Researcher: The target is an ASCH domain-containing protein from Verrucomicrobia bacterium SCN 57-15, possibly just one domain of it.

Target sequence: MILSFGLAKAPALAKTKTVTRRDWSDKYASQFRPGTIHSAWTAAPYARGKFIGKIEIISIQREALVNLSKSREYAREELRKEGGLWTLPEFLKLFEELRFGHPFRVEFKWL

The starting minibinder is: MSFAEKQRRFFRVMRRLVRRFRRKLRKAGGKEARKVTKRFVAQMEILADYFFDSIAERLEELR

Modelled complex:
Amino acid sequence: MILSFGLAKAPALAKTKTVTRRDWSDKYASQFRPGTIHSAWTAAPYARGKFIGKIEIISIQREALVNLSKSREYAREELRKEGGLWTLPEFLKLFEELRFGHPFRVEFKWL
Amino acid sequence: MSFAEKQRRFFRVMRRLVRRFRRKLRKAGGKEARKVTKRFVAQMEILADYFFDSIAERLEELR
């Protein structure tokens, strides 16, 4: 599968990024089982994205966003793994406004 | 949530982020303005990825 991470600036950020949260159905998420390998791109192929690299899924599970509020150290580390672009209030507000119900926390490594 | 509602939510978030960016930019000088702009662009591109995920998921549902 192809995962898009955006941005001409994002290739360096994308490779430090090891967690993404996605609002997927269970059916769509089933393609990203632990151990599966996927291509990461700066944008969708039809948007003339550039290939960044391959990723291997380490884990995928739904995680309640409230867990980020239970521990400052957990939240700090998770936001760093998400690429460091959001403060915790910004991140929570984003997901609330998009109505990401029970997002999948996808952890992956770069190959 | 319907795909149409997802789209409306997405654009609402975009508008809010743009308004916040403009507010921050008015307060920032020089080097800080460049940093604020780079951060905003990165945020908007990540947001676009979430939107494209919704489209890709919808297309899979329609197959």

Where does it sit?

Modeller: Its two helices cover a site that includes the target's Ser4 to Lys9 loop, the stretch from Arg21 to Tyr28, the Leu85 and Trp86 loop, and a helix bearing Glu90, Lys93, Glu97 and Leu98. All structures and binding outcomes here are computed, with no measurement behind them. Mutations are always in the binder, and each variant is made from and compared with the best design so far.

Researcher: What do Arg16Val, Arg20Met and Asp49Val do together?

Modeller: In helix 1, Arg16 and Arg20 form salt bridges with the target's Glu97 and Glu90. In helix 2, Asp49 hydrogen bonds to the target's Ser4 and nearby backbone. The variant is predicted to bind more weakly and has no reliable placement. Hydrophobic side chains cannot supply those polar bonds, but no one mutation can be blamed.

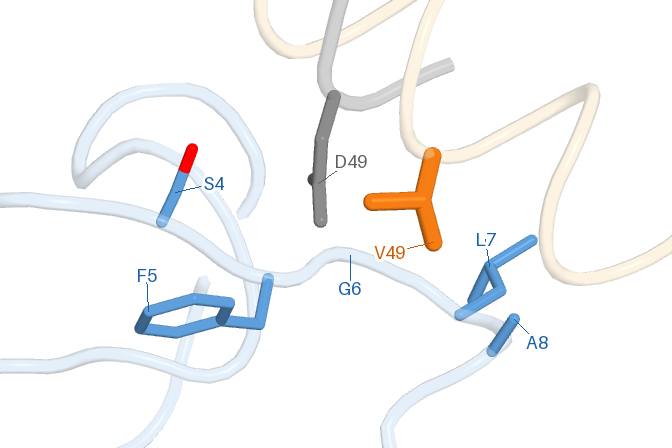
Asp49Val beside the target's Ser4 to Ala8, with the old side chain gray, the new one orange and target residues blue. These views use one predicted model apiece and draw its polar contacts as dashes; only those that persist from model to model count as bonds in the text.

Researcher: What about Lys35Glu with Glu57Gln?

Modeller: Both are in helix 2. Lys35 has no stable partner, while Glu57 lies against the target's Trp24, Ser25 and Tyr28 and hydrogen bonds to Ser25. Computed binding goes up, making this the best design so far. Gln57 keeps those partners and adds a hydrogen bond to the target's Asp23 backbone, while Glu35 stays free. An amide can donate hydrogen bonds as well as accept them, which may explain the gain, though neither mutation is isolated.

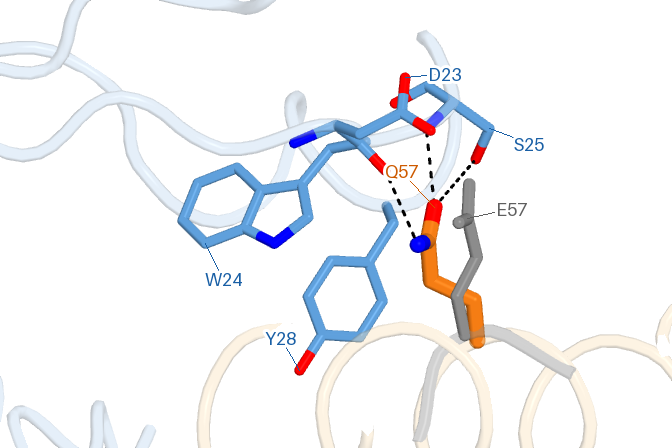
Glu57Gln with the target's Asp23, Trp24, Ser25 and Tyr28.

Researcher: And Arg39Tyr with Asp53Asn?

Modeller: In helix 2, Arg39 hydrogen bonds to the target's Leu85 backbone, and Asp53 pairs with the target's Arg22 and hydrogen bonds to Trp24. There is a large predicted loss, and the binder's position becomes uncertain. Asparagine lacks the charge for a salt bridge, and tyrosine lacks arginine's flexibility. Either could matter.

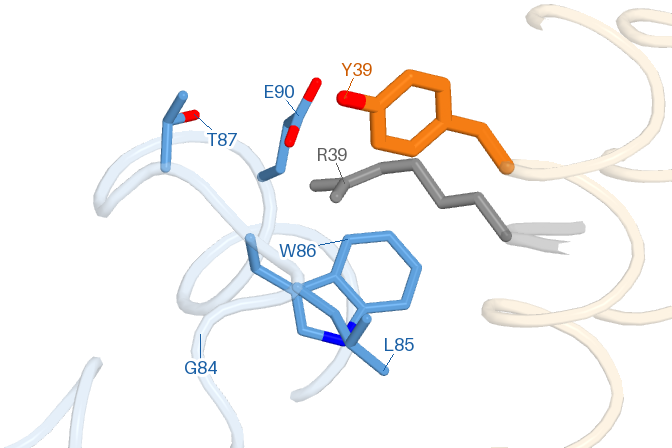
Arg39Tyr near the target's Leu85, Trp86 and Glu90.

Researcher: Suppose Tyr50Gln accompanies Gln57Glu.

Modeller: Tyr50, in helix 2, rests against the target's Arg22, Phe95 and Phe100, and Gln57 bonds to the target's Asp23 and Ser25. Computed binding goes down. The binder shifts, Gln50 retains only Phe100, and Glu57 lets go of Asp23 and Trp24. Glutamine probably fills this aromatic patch less well than a ring, although the reversal at 57 may contribute.

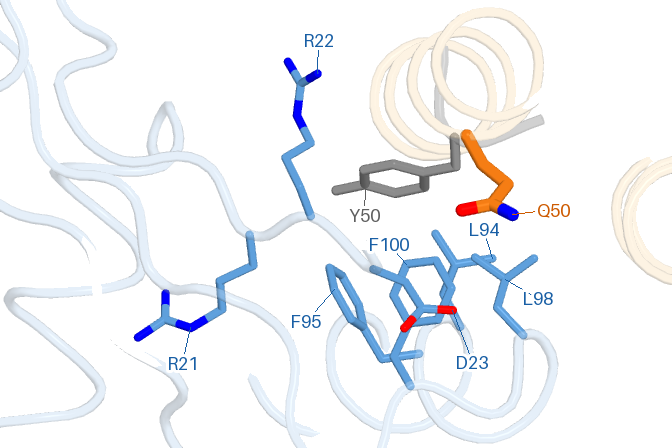
Tyr50Gln among the target's Arg22, Phe95, Leu98 and Phe100.

Researcher: What does Leu47Gln do alone?

Modeller: Leu47, in helix 2, sits against the target's Leu98. This variant is predicted to bind far more weakly, with no dependable docking position. A polar amide presumably suits this hydrophobic spot poorly, since it would give up water without finding bonding partners.

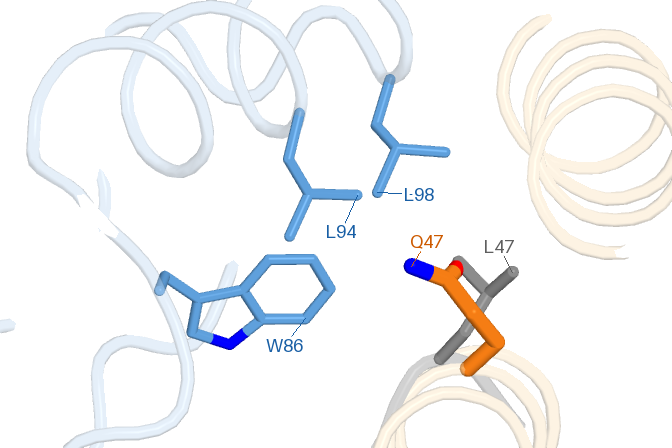
Leu47Gln, overlaid on the earlier design's pose, with the target's Trp86, Leu94 and Leu98.

Researcher: And Arg20Leu alone?

Modeller: That replaces the helix 1 arginine paired with the target's Glu90. The result is a predicted gain and becomes the best design so far. Leu20 has no lasting contact with the target, so the contacts don't explain it. One possibility is that leucine eases the crowding of positive charges on this arginine-rich helix.

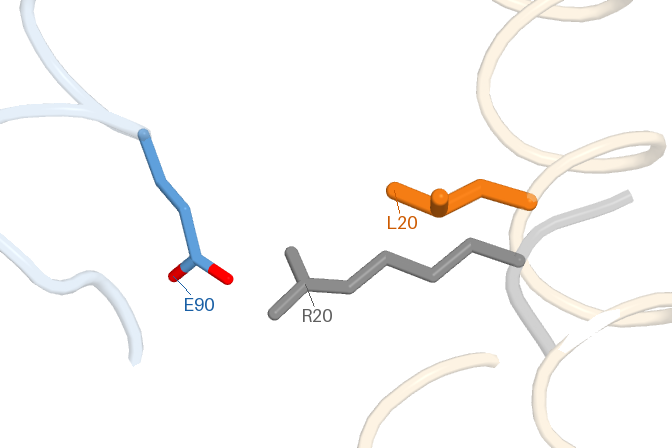
Arg20Leu and the target's Glu90.

Researcher: How does Met1Phe with Asp53Glu fare?

Modeller: The binder's Met1, at its looped tip, leans on the target's Arg99, while Asp53 both packs against and bonds to the target's Arg22 and Trp24. Computed binding falls sharply. Phe1 only grazes the target's Leu98 and Arg99. Glu53 keeps the bonds but loses the packing, and the binder's Arg9 loses its bond to the target's Glu97 backbone. The longer acid may fit less snugly, but Phe1 could also be responsible.

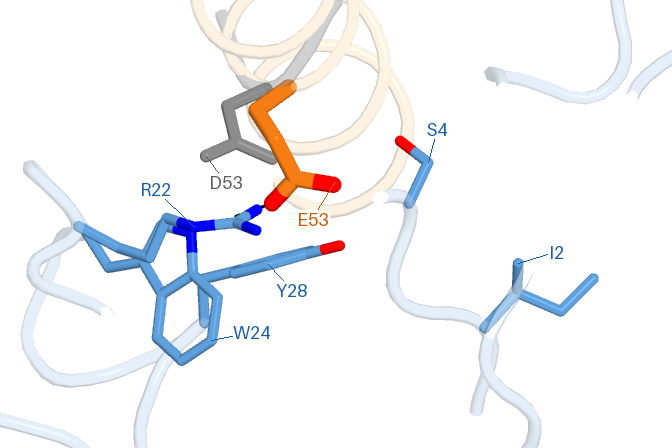
Asp53Glu with the target's Ser4, Arg22, Trp24 and Tyr28.

Researcher: What happens with Tyr50Leu and Glu60Arg?

Modeller: Tyr50 covers the target's Arg22, Phe95 and Phe100, and Glu60, late in helix 2, touches the target's Tyr28. The pair gives a large predicted loss and no trustworthy arrangement of the complex. Like glutamine, leucine may be unable to replace the broad ring at 50, though the charge reversal at 60 clouds that reading.

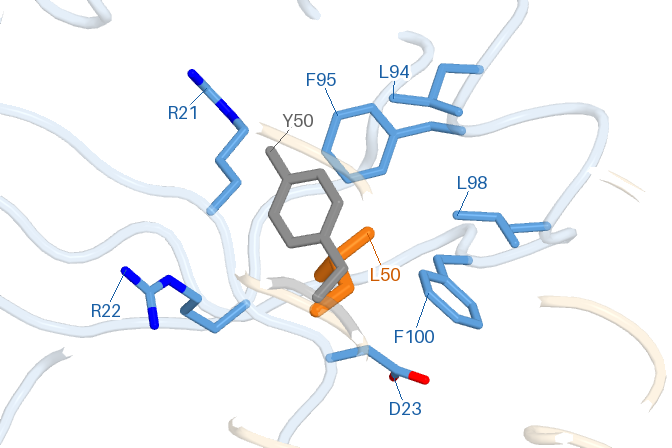
Tyr50Leu among the target's Arg22, Phe95, Leu98 and Phe100.

Researcher: Consider Phe10Ser, Lys24Phe and Arg39Gln.

Modeller: In helix 1, Phe10 brushes the target's Leu98 and Lys24 brushes Glu90. Arg39 holds the target's Leu85 and by now also pairs with Glu90. The variant is predicted to bind much more weakly, and where it docks is unclear. Glutamine cannot keep that salt bridge, and the other mutations could disturb how the binder's helices pack. Their shares cannot be separated.

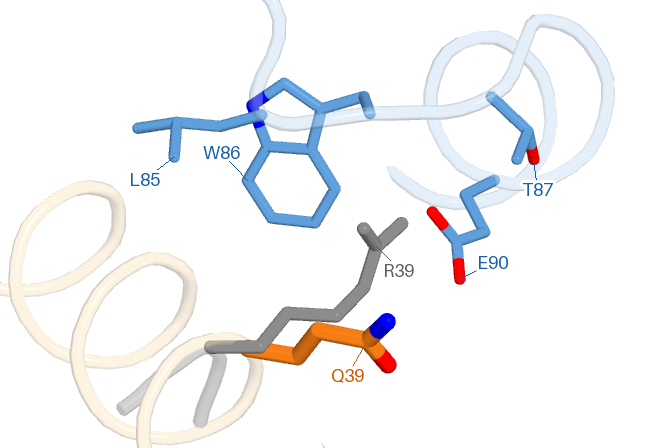
Arg39Gln, overlaid on the earlier design's pose, with the target's Leu85, Trp86 and Glu90.

Researcher: What about Asp49Glu, Ala56Phe and Gln57Glu?

Modeller: Along helix 2, Asp49 hydrogen bonds to the target's Ser4 and Gly6, Ala56 skims Tyr28, and Gln57 bonds to Asp23 and Ser25. Computed binding drops steeply. Glu49 trades its hydrogen bonds for a salt bridge with the target's Arg22, which the binder's Tyr50 no longer touches. Phe56 reaches the target's Ala44 and Tyr46, and Glu57 loses Asp23. The larger side chains may gain new partners at the expense of better ones.

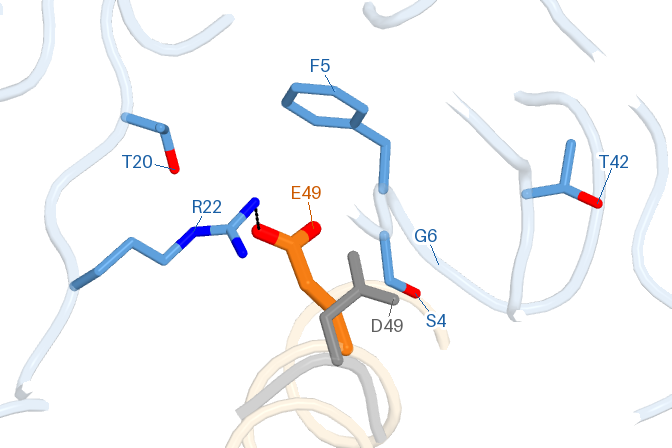
Asp49Glu with the target's Ser4, Phe5, Gly6 and Arg22.

Researcher: And Gln43Tyr by itself?

Modeller: Gln43, in helix 2, lies against the target's Trp86. A large predicted loss follows, and the binder finds no convincing position. Tyrosine might seem a natural neighbor for tryptophan, but its rigid ring may not fit beside this loop.

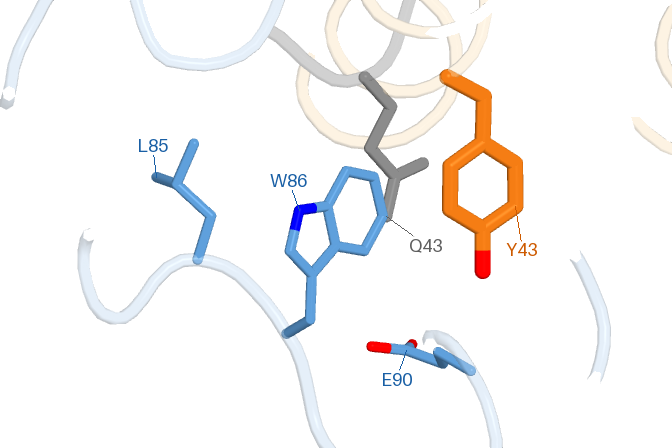
Gln43Tyr beside the target's Leu85, Trp86 and Glu90.

Researcher: What do Arg34Glu, Gln43Arg and Ala48Gly give?

Modeller: All lie in helix 2, where Gln43 touches the target's Trp86 and the others have no regular partner. This variant is predicted to bind more tightly and is now the best design so far. Arg43 lies along the target's Leu85 and Trp86, hydrogen bonds to the Leu85 backbone, and takes over the Glu90 salt bridge from the binder's Arg39. The binder's Tyr50 also gains the target's Leu98. Glu34 and Gly48 stay out of contact, so Arg43 is the likeliest contributor, though it doesn't arrive alone.

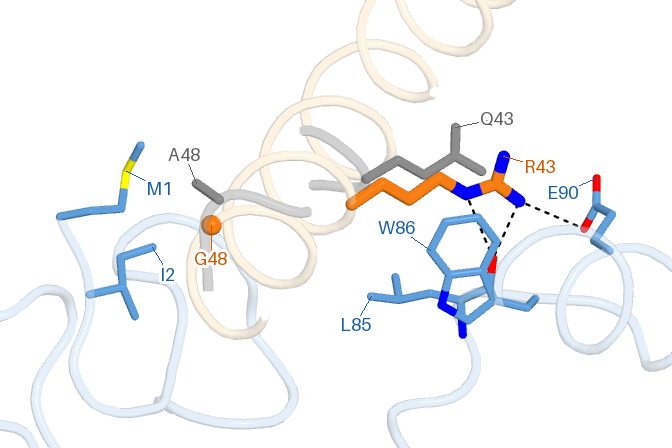
Gln43Arg and Ala48Gly with the target's Met1, Ile2, Leu85, Trp86 and Glu90.

Researcher: Then what does Arg43Ala do?

Modeller: It replaces the side chain engaging the target's Leu85, Trp86 and Glu90. Computed binding goes down a long way, and the docking becomes unreliable. This single mutation shows that the prediction depends on Arg43. The position seems to want a long, flexible, polar side chain, which neither alanine nor tyrosine provides.

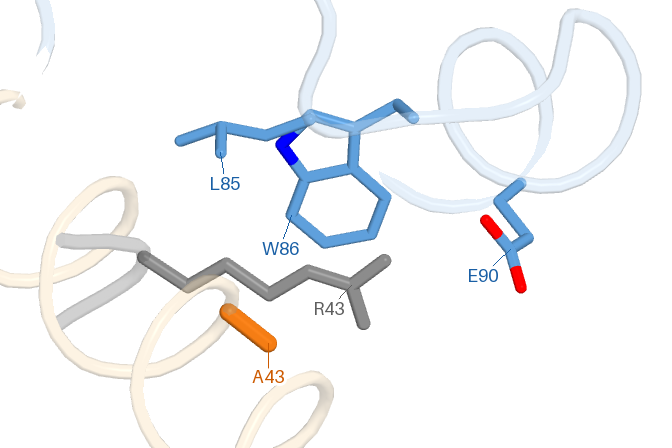
Arg43Ala beside the target's Leu85, Trp86 and Glu90.

Researcher: What if Leu20Arg restores the original residue?

Modeller: Leu20 has no persistent target partner. The reversal brings a large predicted loss. Arg20 regains its salt bridge with the target's Glu90, while the binder's Asp49 loses one it has acquired with the target's Arg22. Arg20 may compete with Arg43 for Glu90, but leucine is also favored before Arg43 appears, so that can only be part of the reason.

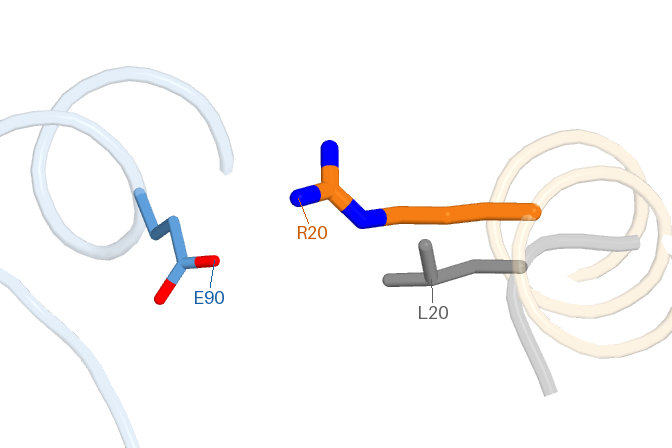
Leu20Arg and the target's Glu90.

Researcher: And Leu20Arg together with Lys38Arg?

Modeller: Neither Leu20 nor Lys38, in helix 2, holds on to the target. Predicted binding is again far weaker. Arg20 pairs with the target's Glu90 and Arg38 stays free. The binder's Leu17, Asp49 and Tyr50 lose the target's Trp86, Arg22 and Leu98, respectively. Arg20 probably accounts for much of the loss, given its effect alone.

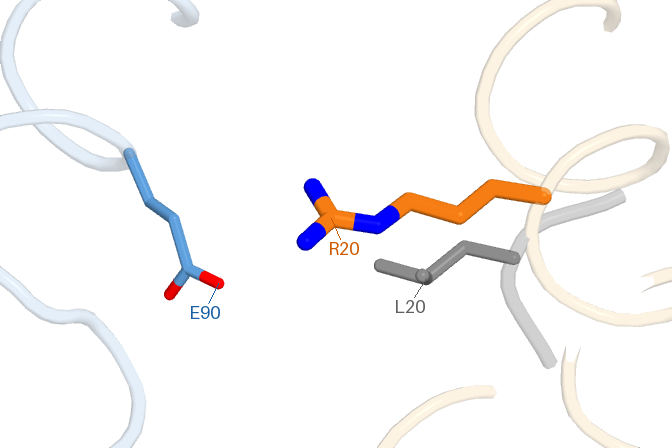
Leu20Arg, from the variant with Lys38Arg, and the target's Glu90.

Researcher: How about Arg9Ile, Leu20Arg and Arg43Gln?

Modeller: Arg9, in helix 1, bonds to the target's Glu97 backbone and lies against Arg99 despite their like charges. Leu20 is free, and Arg43 engages the target's Leu85, Trp86 and Glu90. Computed binding goes down heavily. Ile9 touches the target's Leu98 and Arg99 without the hydrogen bond, Arg20 hardly reaches Glu90, and Gln43 keeps only Trp86. Removing a charge repulsion apparently doesn't offset the rest, and Ile9's own effect is unknown.

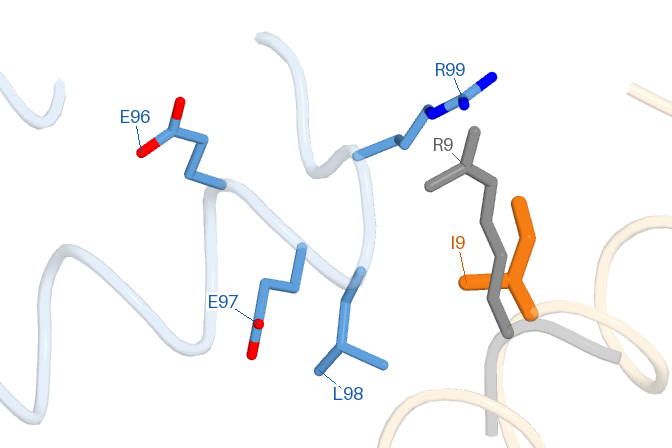
Arg9Ile with the target's Glu96, Glu97, Leu98 and Arg99.

Researcher: What about Arg43Gln with Ile55Val?

Modeller: Arg43 has those same partners, and Ile55, in helix 2, has no consistent one. The variant is predicted to bind more weakly. Gln43 keeps the target's Trp86 and the Leu85 backbone bond, the binder's Arg39 resumes pairing with Glu90, and Val55 stays free. Glutamine seems a partial substitute, offering reach and hydrogen bonding without charge, though Val55 may contribute to the loss.

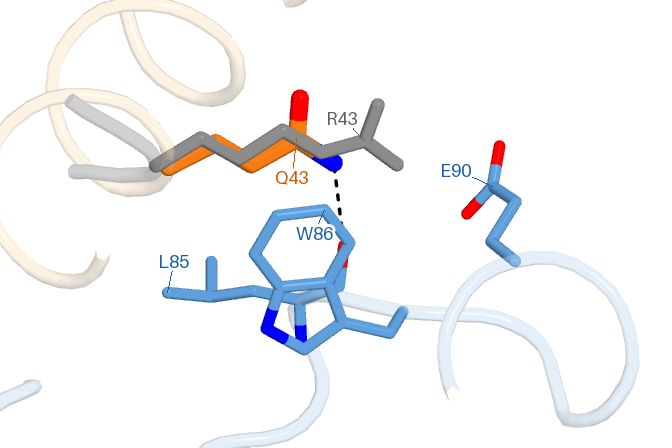
Arg43Gln beside the target's Leu85, Trp86 and Glu90.

Researcher: And Glu32Asp?

Modeller: Glu32, in helix 2, has no sustained contact with the target. Computed binding is essentially unchanged, so the best design so far stays. Asp32 is also out of contact and keeps the charge, which probably explains the tolerance. The binder's Arg39 and Leu47 lose packing on the target's Leu85 and Leu98, so not every lost contact changes the outcome.

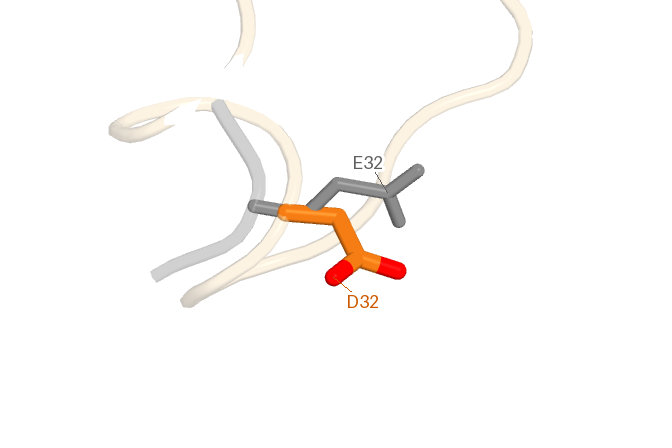
Glu32Asp, with no target residue close enough to be drawn.

Researcher: Which design is best overall?

Modeller: The one carrying Arg20Leu, Arg34Glu, Lys35Glu, Gln43Arg, Ala48Gly and Glu57Gln. It is predicted to bind far more tightly than the start, with a confidently modelled interface.

Its sequence is: MSFAEKQRRFFRVMRRLVRLFRRKLRKAGGKEAEEVTKRFVARMEILGDYFFDSIAQRLEELR

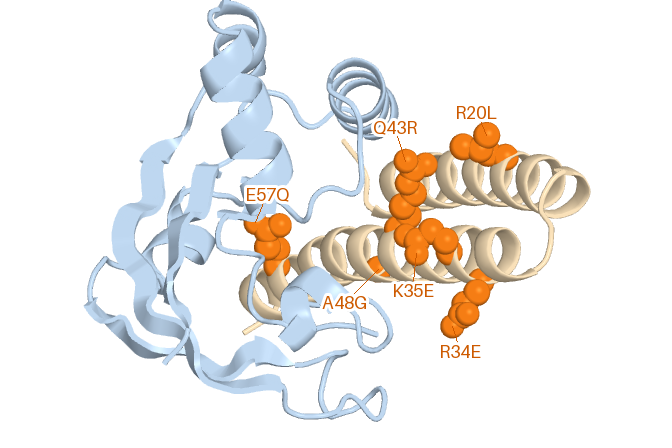
The final complex, with the target pale blue, the binder pale orange and side chains that differ from the start as orange spheres.

Researcher: So what does this target want from a binder?

Modeller: The predictions favor a hydrophobic center with well-fitted polar contacts around it. Single mutations give the clearest support: leucine at binder position 47 against the target's Leu98, arginine at 43 spanning the target's Leu85, Trp86 and Glu90, and leucine over arginine at 20.

Combined mutations suggest keeping the binder's aromatic Tyr50 against the target's Phe95 and Phe100, the short acids Asp49 and Asp53 near the target's Arg22, and Gln57 beside the target's Asp23 and Ser25. They also suggest retaining the binder's Arg39 at the target's Leu85, and Arg9 and Arg16 at the target's Glu97.

The predictions disfavor glutamine at 47, alanine or tyrosine at 43 and, less certainly, removing the ring at 50 or lengthening the acids at 49 and 53. An extra salt bridge is no guarantee either, since Arg20 can form one and computed binding still goes down.